Shaping a nanobody against adenylosuccinate lyase

The target is a bacterial protein annotated as adenylosuccinate lyase, possibly one domain of it: MLHRHLNHQRYTLAAIDDAIARGRWGDWAELRQAALSDPVLLDKIERVCQARTADPYAQRYHFWRHYAQQHRASA

The site is a helical surface rich in aromatic side chains. The starting binder is a 124-residue nanobody, numbered sequentially along its chain: QVQLQESGGGLVQAGGSLRLSCAASGRSISNYVVGWFRQAPGKEREFVATVLVRAGIAVYADFVKGRFTLSRDNAKNMVYLQMNSLKPEDTAVYYCGAMGLGSPDSDSGDFDYWGQGTQVTVSS

Structure prediction before any mutation:
């Protein structure tokens, strides 16, 4: 937990896209951590992933889209 | 809870192949993220590959893409890592881990369950 007041401010749609497409596992862990307590961020993740299904990194976007959907359904 | 047990490690020459298995018990892992990590002596645990078990969607660390293939068998509650074209730098203890999807199974957004690891040694 890095900065409690900056989770959604830190993650613009562009930052989420970058983290998913080019992030390392640690960057992914930070995004997951932020999304656990922030449904706005979870919605942003889904939006980014839905916009990117034709991207050459599509498997990463498919992973995060399914992660977000399954997380929301479990919540 | 979920219990994980790795198998399939061993000694292999460079260029060889091994298939690691992660057997899960206690609960179906279909709603889990399962991953493979490795740790060589004196190094931090390093991400190798992960799968959303239900959908079968796998992602690989850049350094192993193309050589390793992750698969799962939901009926047997198993995840596999097929490792081909092995190099001496792949020598490590390989761990499988699992992370439930949803608040009750995760308080950090990271893996909650770990196996004991299986040693992979690649000789030059």
């Amino acid at each position: 937990m890095l900065h409690r007041h900056l989770n959604h401010q830190r993650y613009t749609l562009a930052a989420i896209d970058d983290a998913i497409a080019r992030g390392r596992w640690g960057d992914w862990a930070e995004l997951r951590q932020a999304a656990l307590s922030d449904p706005v961020l979870l919605d942003k993740i889904e939006r980014v992933c839905q916009a990117r299904t034709a991207d050459p990194y599509a498997q990463r976007y498919h992973f995060w889209r399914h992660y977000a959907q399954q997380h929301r359904a479990s919540a | 809870q979920v219990q994980l047990q790795e198998s399939g490690g061993g000694l292999v020459q460079a260029g060889g192949s091994l298939r690691l298995s992660c057997a899960a018990s206690g609960r179906s892992i279909s709603n889990y993220v399962v991953g493979w990590f490795r740790q060589a002596p004196g190094k931090e645990r390093e991400f190798v590959a992960t799968v959303l078990v239900r959908a079968g969607i796998a992602v690989y660390a850049d350094f192993v893409k193309g050589r390793f293939t992750l698969s799962r068998d939901n009926a047997k509650n198993m995840v596999y890592l097929q490792m081909n074209s092995l190099k001496p730098e792949d020598t490590a203890v390989y761990y499988c881990g699992a992370m439930g999807l949803g608040s009750p199974d995760s308080d950090s957004g990271d893996f909650d369950y770990w196996g004991q690891g299986t040693q992979v040694t690649v000789s030059s």

Every structure and binding effect described here is predicted by computation, not measured.

At the start, binder F37 and F47 in the framework and F111 in the CDR3 loop gather around target W25. From CDR2, binder T50, L52, I57 and V59 surround target F63. Each design is built on the best so far, called the reference, and compared with it.

Does R54G+V59I+L101W+G102L render the binder less effective? Yes, it is predicted to be less effective. In the reference, binder L101 lies against target Y67 and Q70 and hydrogen-bonds through its backbone to S74. The variant has no reliable modelled position on the target. Two enlarged neighbours may crowd this helix, although the CDR2 changes could also be responsible.

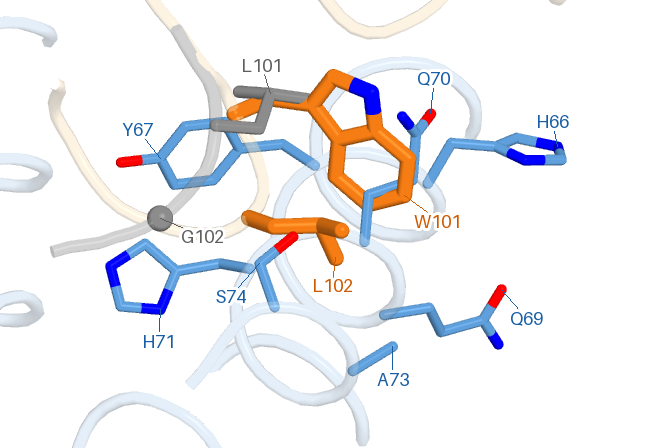
Binder L101W+G102L overlaid on the reference pose near target Y67, Q70 and S74, with old side chains gray, new ones orange and target residues blue. Dashes in these pictures mark polar contacts in a single prediction; the text counts only contacts that most of the models share.

True or false: Y32S+I57V+S103E would outperform the reference. False, the two are predicted to roughly tie. Valine is one carbon smaller than isoleucine, yet binder V57 still meets target H62, F63 and H66. Binder positions 32 and 103 make no lasting contact before or after. Elsewhere, binder V33 and D110 gain target Y67 and A29 respectively, while binder L101 loses target Y67 and Q70. These shifts may cancel, and the reference stays.

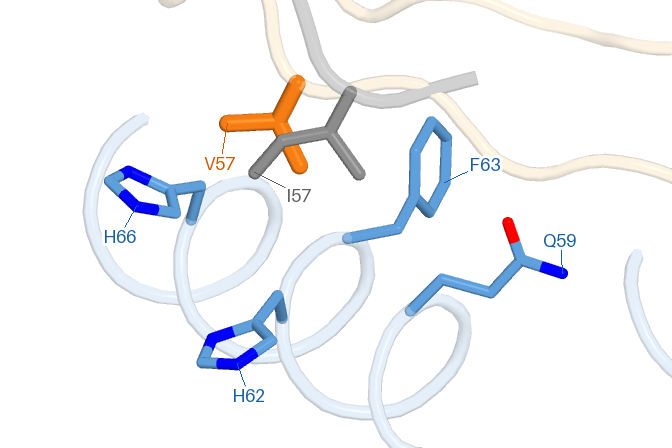
Binder I57V beside target H62, F63 and H66.

Should R54T+V59W+F111W be avoided? Yes, predicted binding drops. Binder V59 normally sits among target W28, R60 and F63, and binder F111 rests on target W25. Tryptophan keeps both positions hydrophobic but may need more room than they offer. No dependable arrangement emerges to confirm this.

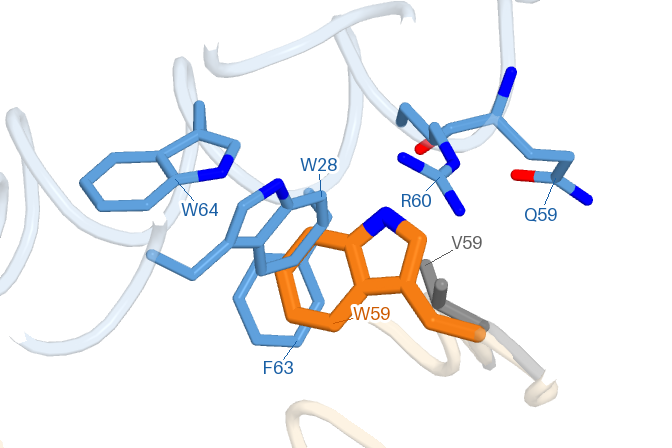
Binder V59W overlaid on the reference pose near target W28, R60 and F63.

Does N31W+T50I+R54P+D107T weaken or strengthen association with the target? It is predicted to weaken it. Binder T50 nestles against target W25 and F63, while the other three residues only graze target Q70 or Q33. The variant's placement is uncertain. Isoleucine may crowd the aromatic rings, or proline may distort CDR2.

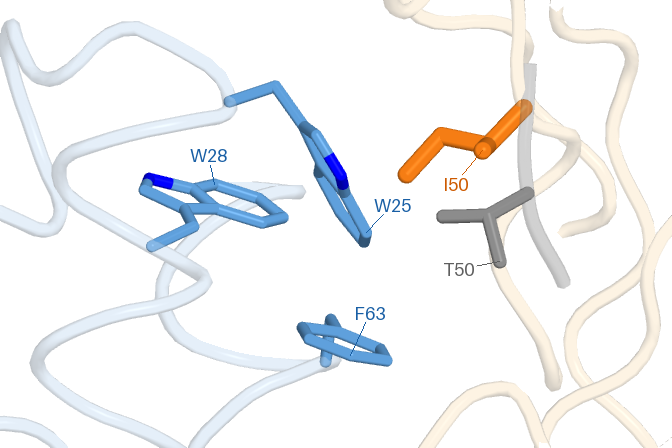
Binder T50I beside target W25, W28 and F63.

Is T50L+L52S+M99Y+G109W an upgrade? No, it is a predicted downgrade. Serine gives up the hydrophobic bulk that binder L52 lays across target F63, H66 and Y67. Large rings also arrive near target R32, where binder M99 packs and G109 makes a backbone hydrogen bond. Both a gap and crowding are plausible, but no trustworthy complex is available to inspect.

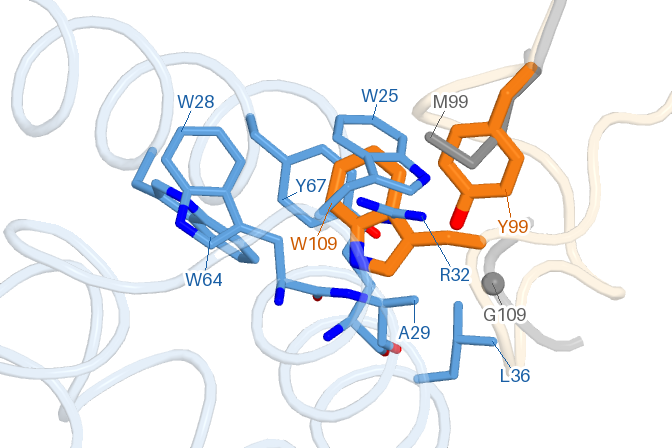
Binder M99Y+G109W overlaid on the reference pose near target W28, R32 and L36.

Is L52K+I57V+D107V+S108P worth pursuing? No, it is expected to bind worse, and its contacts cannot be assigned. Lysine puts a charge where binder L52 meets the target's rings, and burying a charge is usually costly. I57V is tolerated in the earlier tie, so suspicion falls more on the lysine or the CDR3 changes near target Q33.

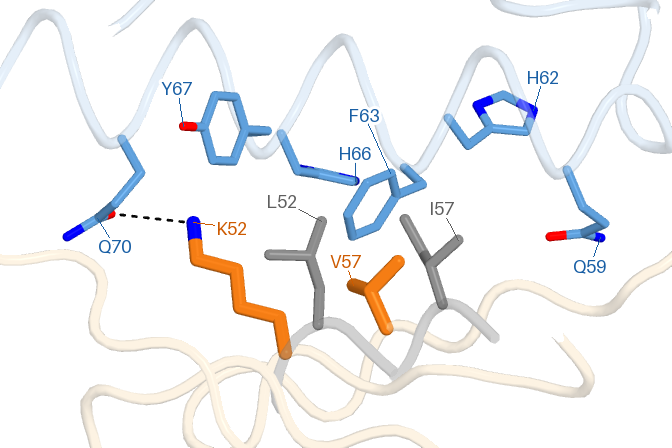
Binder L52K+I57V beside target H62, F63, H66 and Y67.

Does L52G+R54Q+G102R make the binder less effective? Yes, according to the prediction. Glycine leaves no side chain to replace binder L52 against target F63, H66 and Y67, and it may loosen the loop. Binder R102 also adds bulk near target H71 and S74. With no settled binding geometry, these effects cannot be separated.

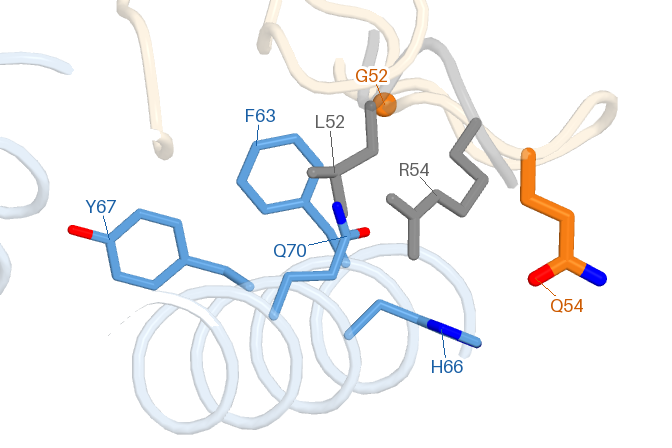
Binder L52G+R54Q overlaid on the reference pose near target F63, H66, Y67 and Q70.

True or false: V51T+V59Q+F111N would bind better than the reference. False, it is predicted to underperform. All three changes swap hydrophobic side chains for polar ones, and the variant finds no convincing fit. Amides are probably poor substitutes for binder V59 against target W28 and F63, or for binder F111 against target W25.

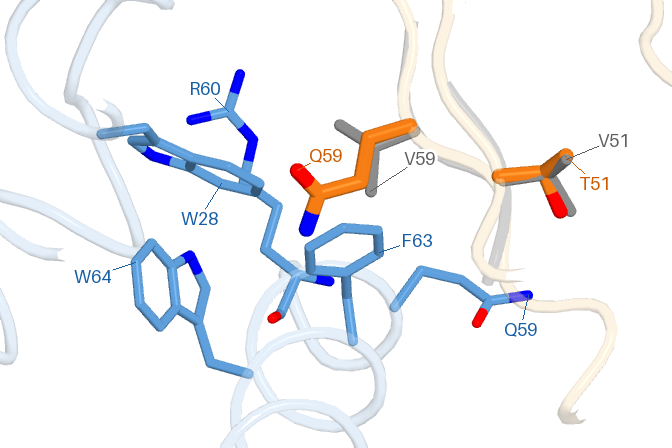
Binder V51T+V59Q overlaid on the reference pose near target W28, R60 and F63.

Should T50W+L52V+V59Y be avoided? Yes, computed binding falls. All three original binder residues touch target F63, and where their replacements sit is unresolved. Adding two large rings while shortening the leucine may spoil the shape around it. An aromatic patch does not necessarily welcome more aromatics.

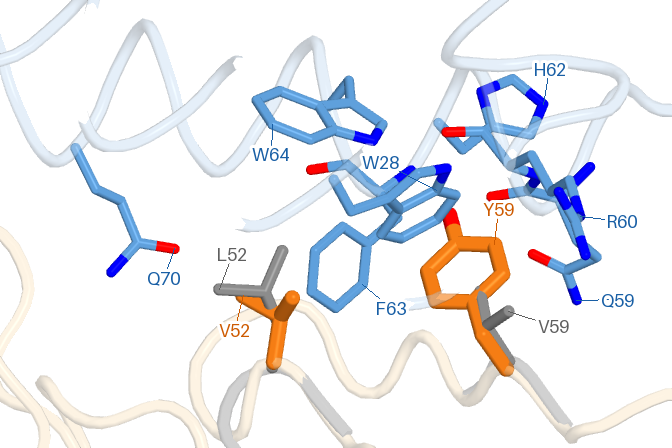
Binder L52V+V59Y overlaid on the reference pose near target W28, R60 and F63.

Does L52G+G109L+F111I weaken or strengthen the association? It weakens the modelled association. The changes remove binder L52's side chain from target F63, take binder F111's ring from target W25, and replace the flexible glycine that bonds to target R32. Any of these could explain why no clear docking remains.

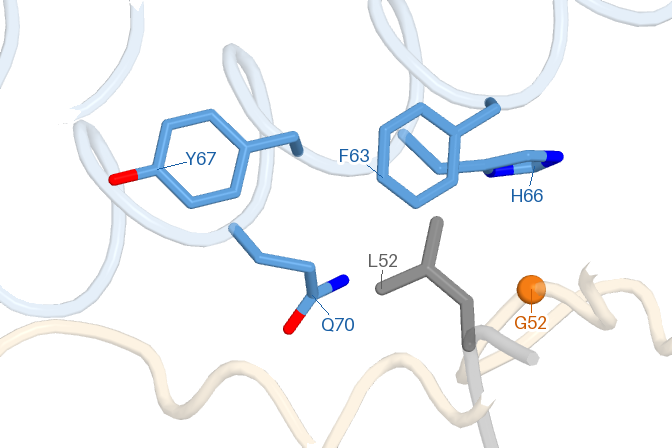
Binder L52G beside target F63, H66 and Y67.

Is T50R+G109V+D110R+F111Y an upgrade? No, it is computed to be a downgrade. One arginine replaces compact binder T50 beside target W25 and F63. Another reverses the charge of binder D110, which brushes the positive target R32. Crowding and repulsion are reasonable guesses, though the new contacts are unknown.

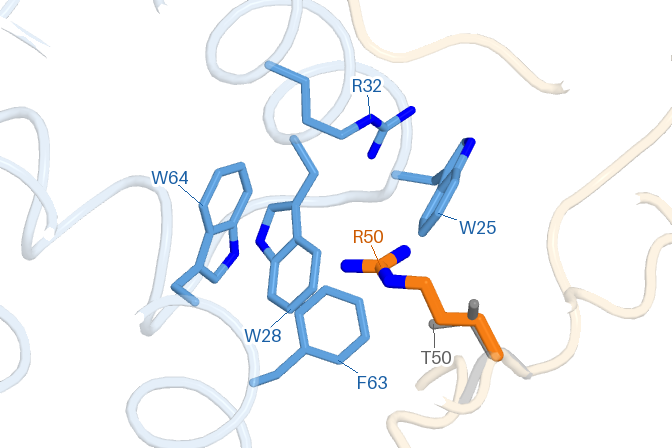
Binder T50R overlaid on the reference pose near target W25, W28 and F63.

Is V51R+I57H+A58S+D107N worth pursuing? No, its predicted binding is worse. Of the original residues, only binder I57 is firmly engaged, with target H62, F63 and H66. A polar histidine may suit that spot less well, or arginine at binder position 51 may disturb CDR2. The variant cannot be placed with confidence.

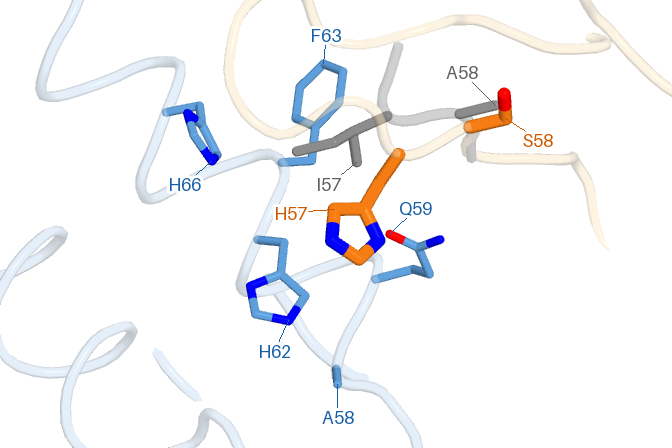
Binder I57H+A58S beside target Q59, H62, F63 and H66.

Does A58Y+L101H+G109N render the binder less effective? Yes, it is modelled as less effective. Histidine replaces binder L101's aliphatic surface against target Y67 and Q70, while asparagine at binder position 109 may reshape the backbone near target R32. The tyrosine adds bulk near target Q59. No well-defined complex shows which matters.

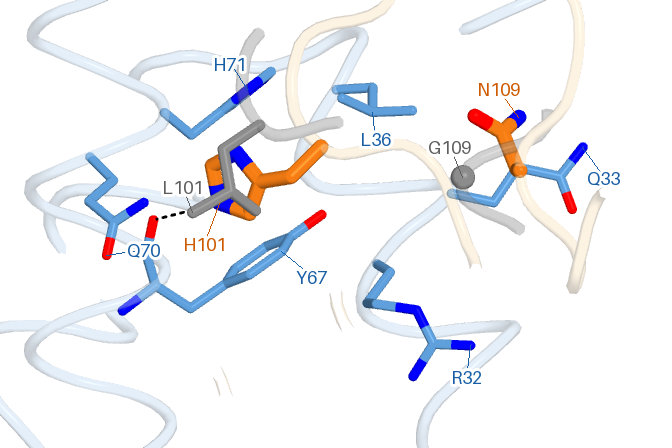
Binder L101H+G109N beside target R32, Y67 and Q70.

True or false: I57V+L101V+D105P would outperform the reference. True, it is predicted to bind far better. Binder V57 keeps target H62, F63 and H66. Binder V101 keeps target Y67 and Q70 and adds H71, while losing the backbone bond to S74. Binder S30 gains a backbone hydrogen bond to target Q70, and binder V33 meets target Y67.

The shorter side chains may let the binder seat more closely. Binder P105, like the aspartate before it, has no consistent contact, but may stiffen CDR3. No single change can take the credit, and all three are carried into the new reference.

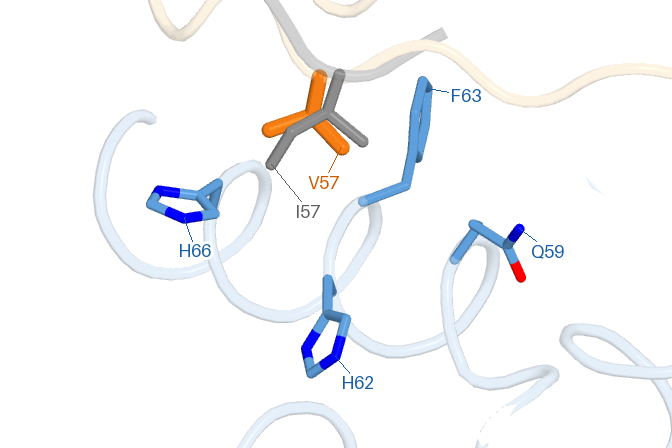
Binder I57V beside target Q59, H62, F63 and H66.

Should V33Y+A55T+F111Y be avoided? Yes, predicted binding drops sharply, and the binder adopts a different pose. Binder V33 touches target W25, F63 and Y67, whereas its tyrosine replacement meets target W28 and F63 and hydrogen-bonds to R32. Binder position 55 leaves target H66 and only skims W25. Binder position 111, which lies on target A29 and R32 in this reference, now just grazes R60. The new hydrogen bond seems poor compensation for the lost packing.

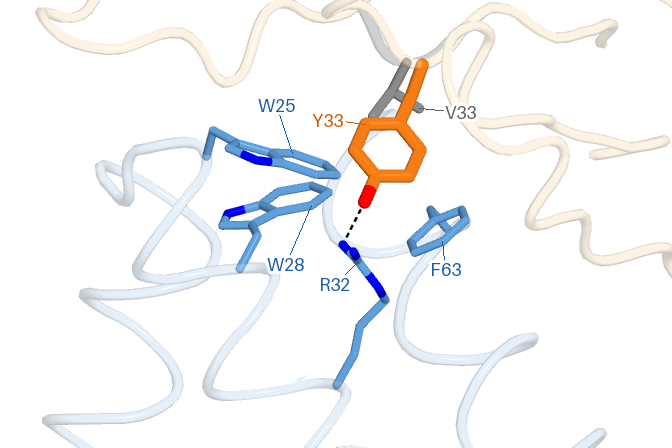
Binder V33Y near target W25, W28, R32 and F63, with the old binder overlaid on the new pose.

Does R54L+V57M+G102T+F111D weaken or strengthen the association? It is predicted to weaken it greatly. In the reference, binder R54 leans on target Q70, and binder V57 fits against target H62, F63 and H66. Methionine may be too long there, while aspartate replaces binder F111's broad ring with a small charged group. No credible pose is available to test either idea.

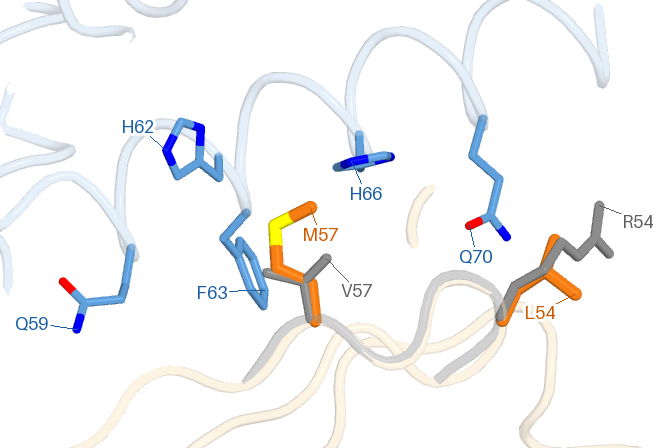
Binder R54L+V57M overlaid on the reference pose near target H62, F63, H66 and Q70.

Is V51T+S103T+G109N an upgrade? No, it is a large predicted downgrade, with no secure placement. Contacts do not explain this: binder V51 hardly reaches target F63, and binder S103 and G109 have no regular partner in this reference. An effect on loop shape is possible.

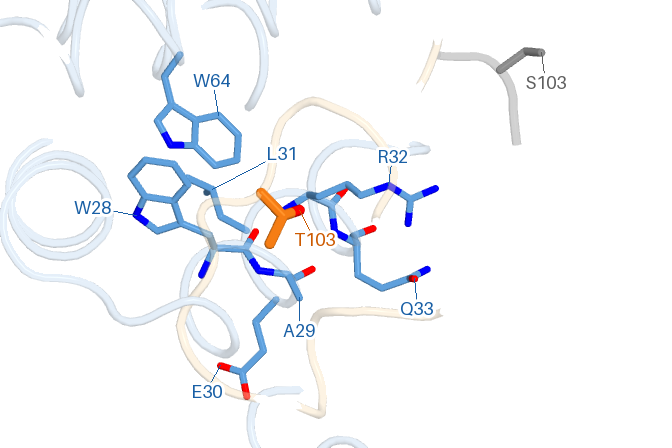
Binder S103T overlaid on the reference pose near target A29, R32 and Q33.

Is G100I+G102T+D112N worth pursuing? No, it is expected to bind far worse. Binder G100 makes a backbone hydrogen bond to target R32, and binder G102 lightly touches target L36, H71 and S74. Branched side chains may forbid the turns these glycines allow, although the variant's geometry is undetermined and D112N could contribute.

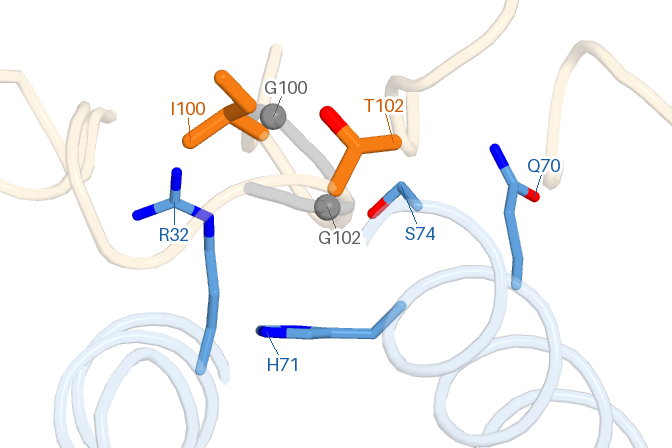
Binder G100I+G102T overlaid on the reference pose near target R32, H71 and S74.

Does S30I+S103E+S108E+D112P render the binder less effective? No, it is predicted to be more effective. Binder position 30 loses its backbone bond to target Q70, but binder N31 gains a hydrogen bond there. Binder E103 now brushes target L36, binder E108 and P112 have no stable contacts, and binder G100 loses its bond to target R32. These contacts do not readily explain the gain. The glutamates might complement the site's arginines at a distance, or proline might steady CDR3. All four changes are kept.

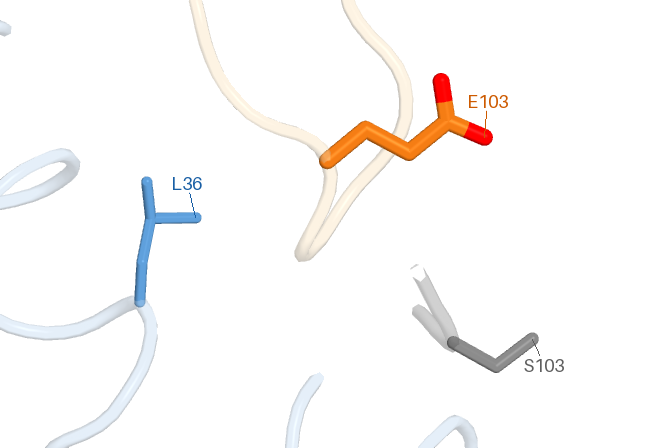
Binder S103E near target L36, with the old binder overlaid on the new pose.

The best design overall carries S30I+I57V+L101V+S103E+D105P+S108E+D112P. It has a confidently modelled interface and is predicted to bind far better than the start: QVQLQESGGGLVQAGGSLRLSCAASGRSIINYVVGWFRQAPGKEREFVATVLVRAGVAVYADFVKGRFTLSRDNAKNMVYLQMNSLKPEDTAVYYCGAMGVGEPPSDEGDFPYWGQGTQVTVSS

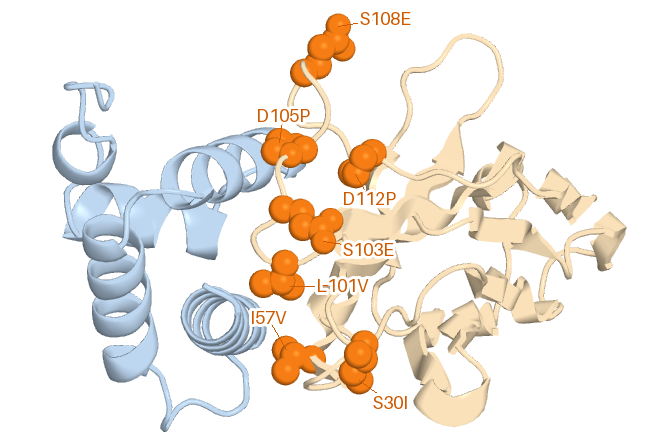
The final complex, with the target pale blue, the binder pale orange and side chains that differ from the start as orange spheres.

The predictions favor a binder that covers this target's rings with closely fitted, mostly hydrophobic side chains. Binder F37, F47 and F111 supply aromatic packing around target W25. Compact binder residues V33, T50, L52, V57 and V59 enclose target F63, with binder A55 against target H66. Binder V101 covers target Y67, Q70 and H71. Around this core, binder N31 and R54 offer polar side chains to target Q70, binder M99 lies along target R32, and binder P105 meets target Q33.

The predictions disfavor designs that put large rings at binder positions 33, 50 or 59, shrink or charge L52, replace F111, or give side chains to the CDR3 glycines at 100, 102 and 109. Because the changes come in groups, these are patterns rather than isolated effects. The favored combinations keep the hydrophobic core, trim it modestly, and place prolines and glutamates at peripheral CDR3 positions.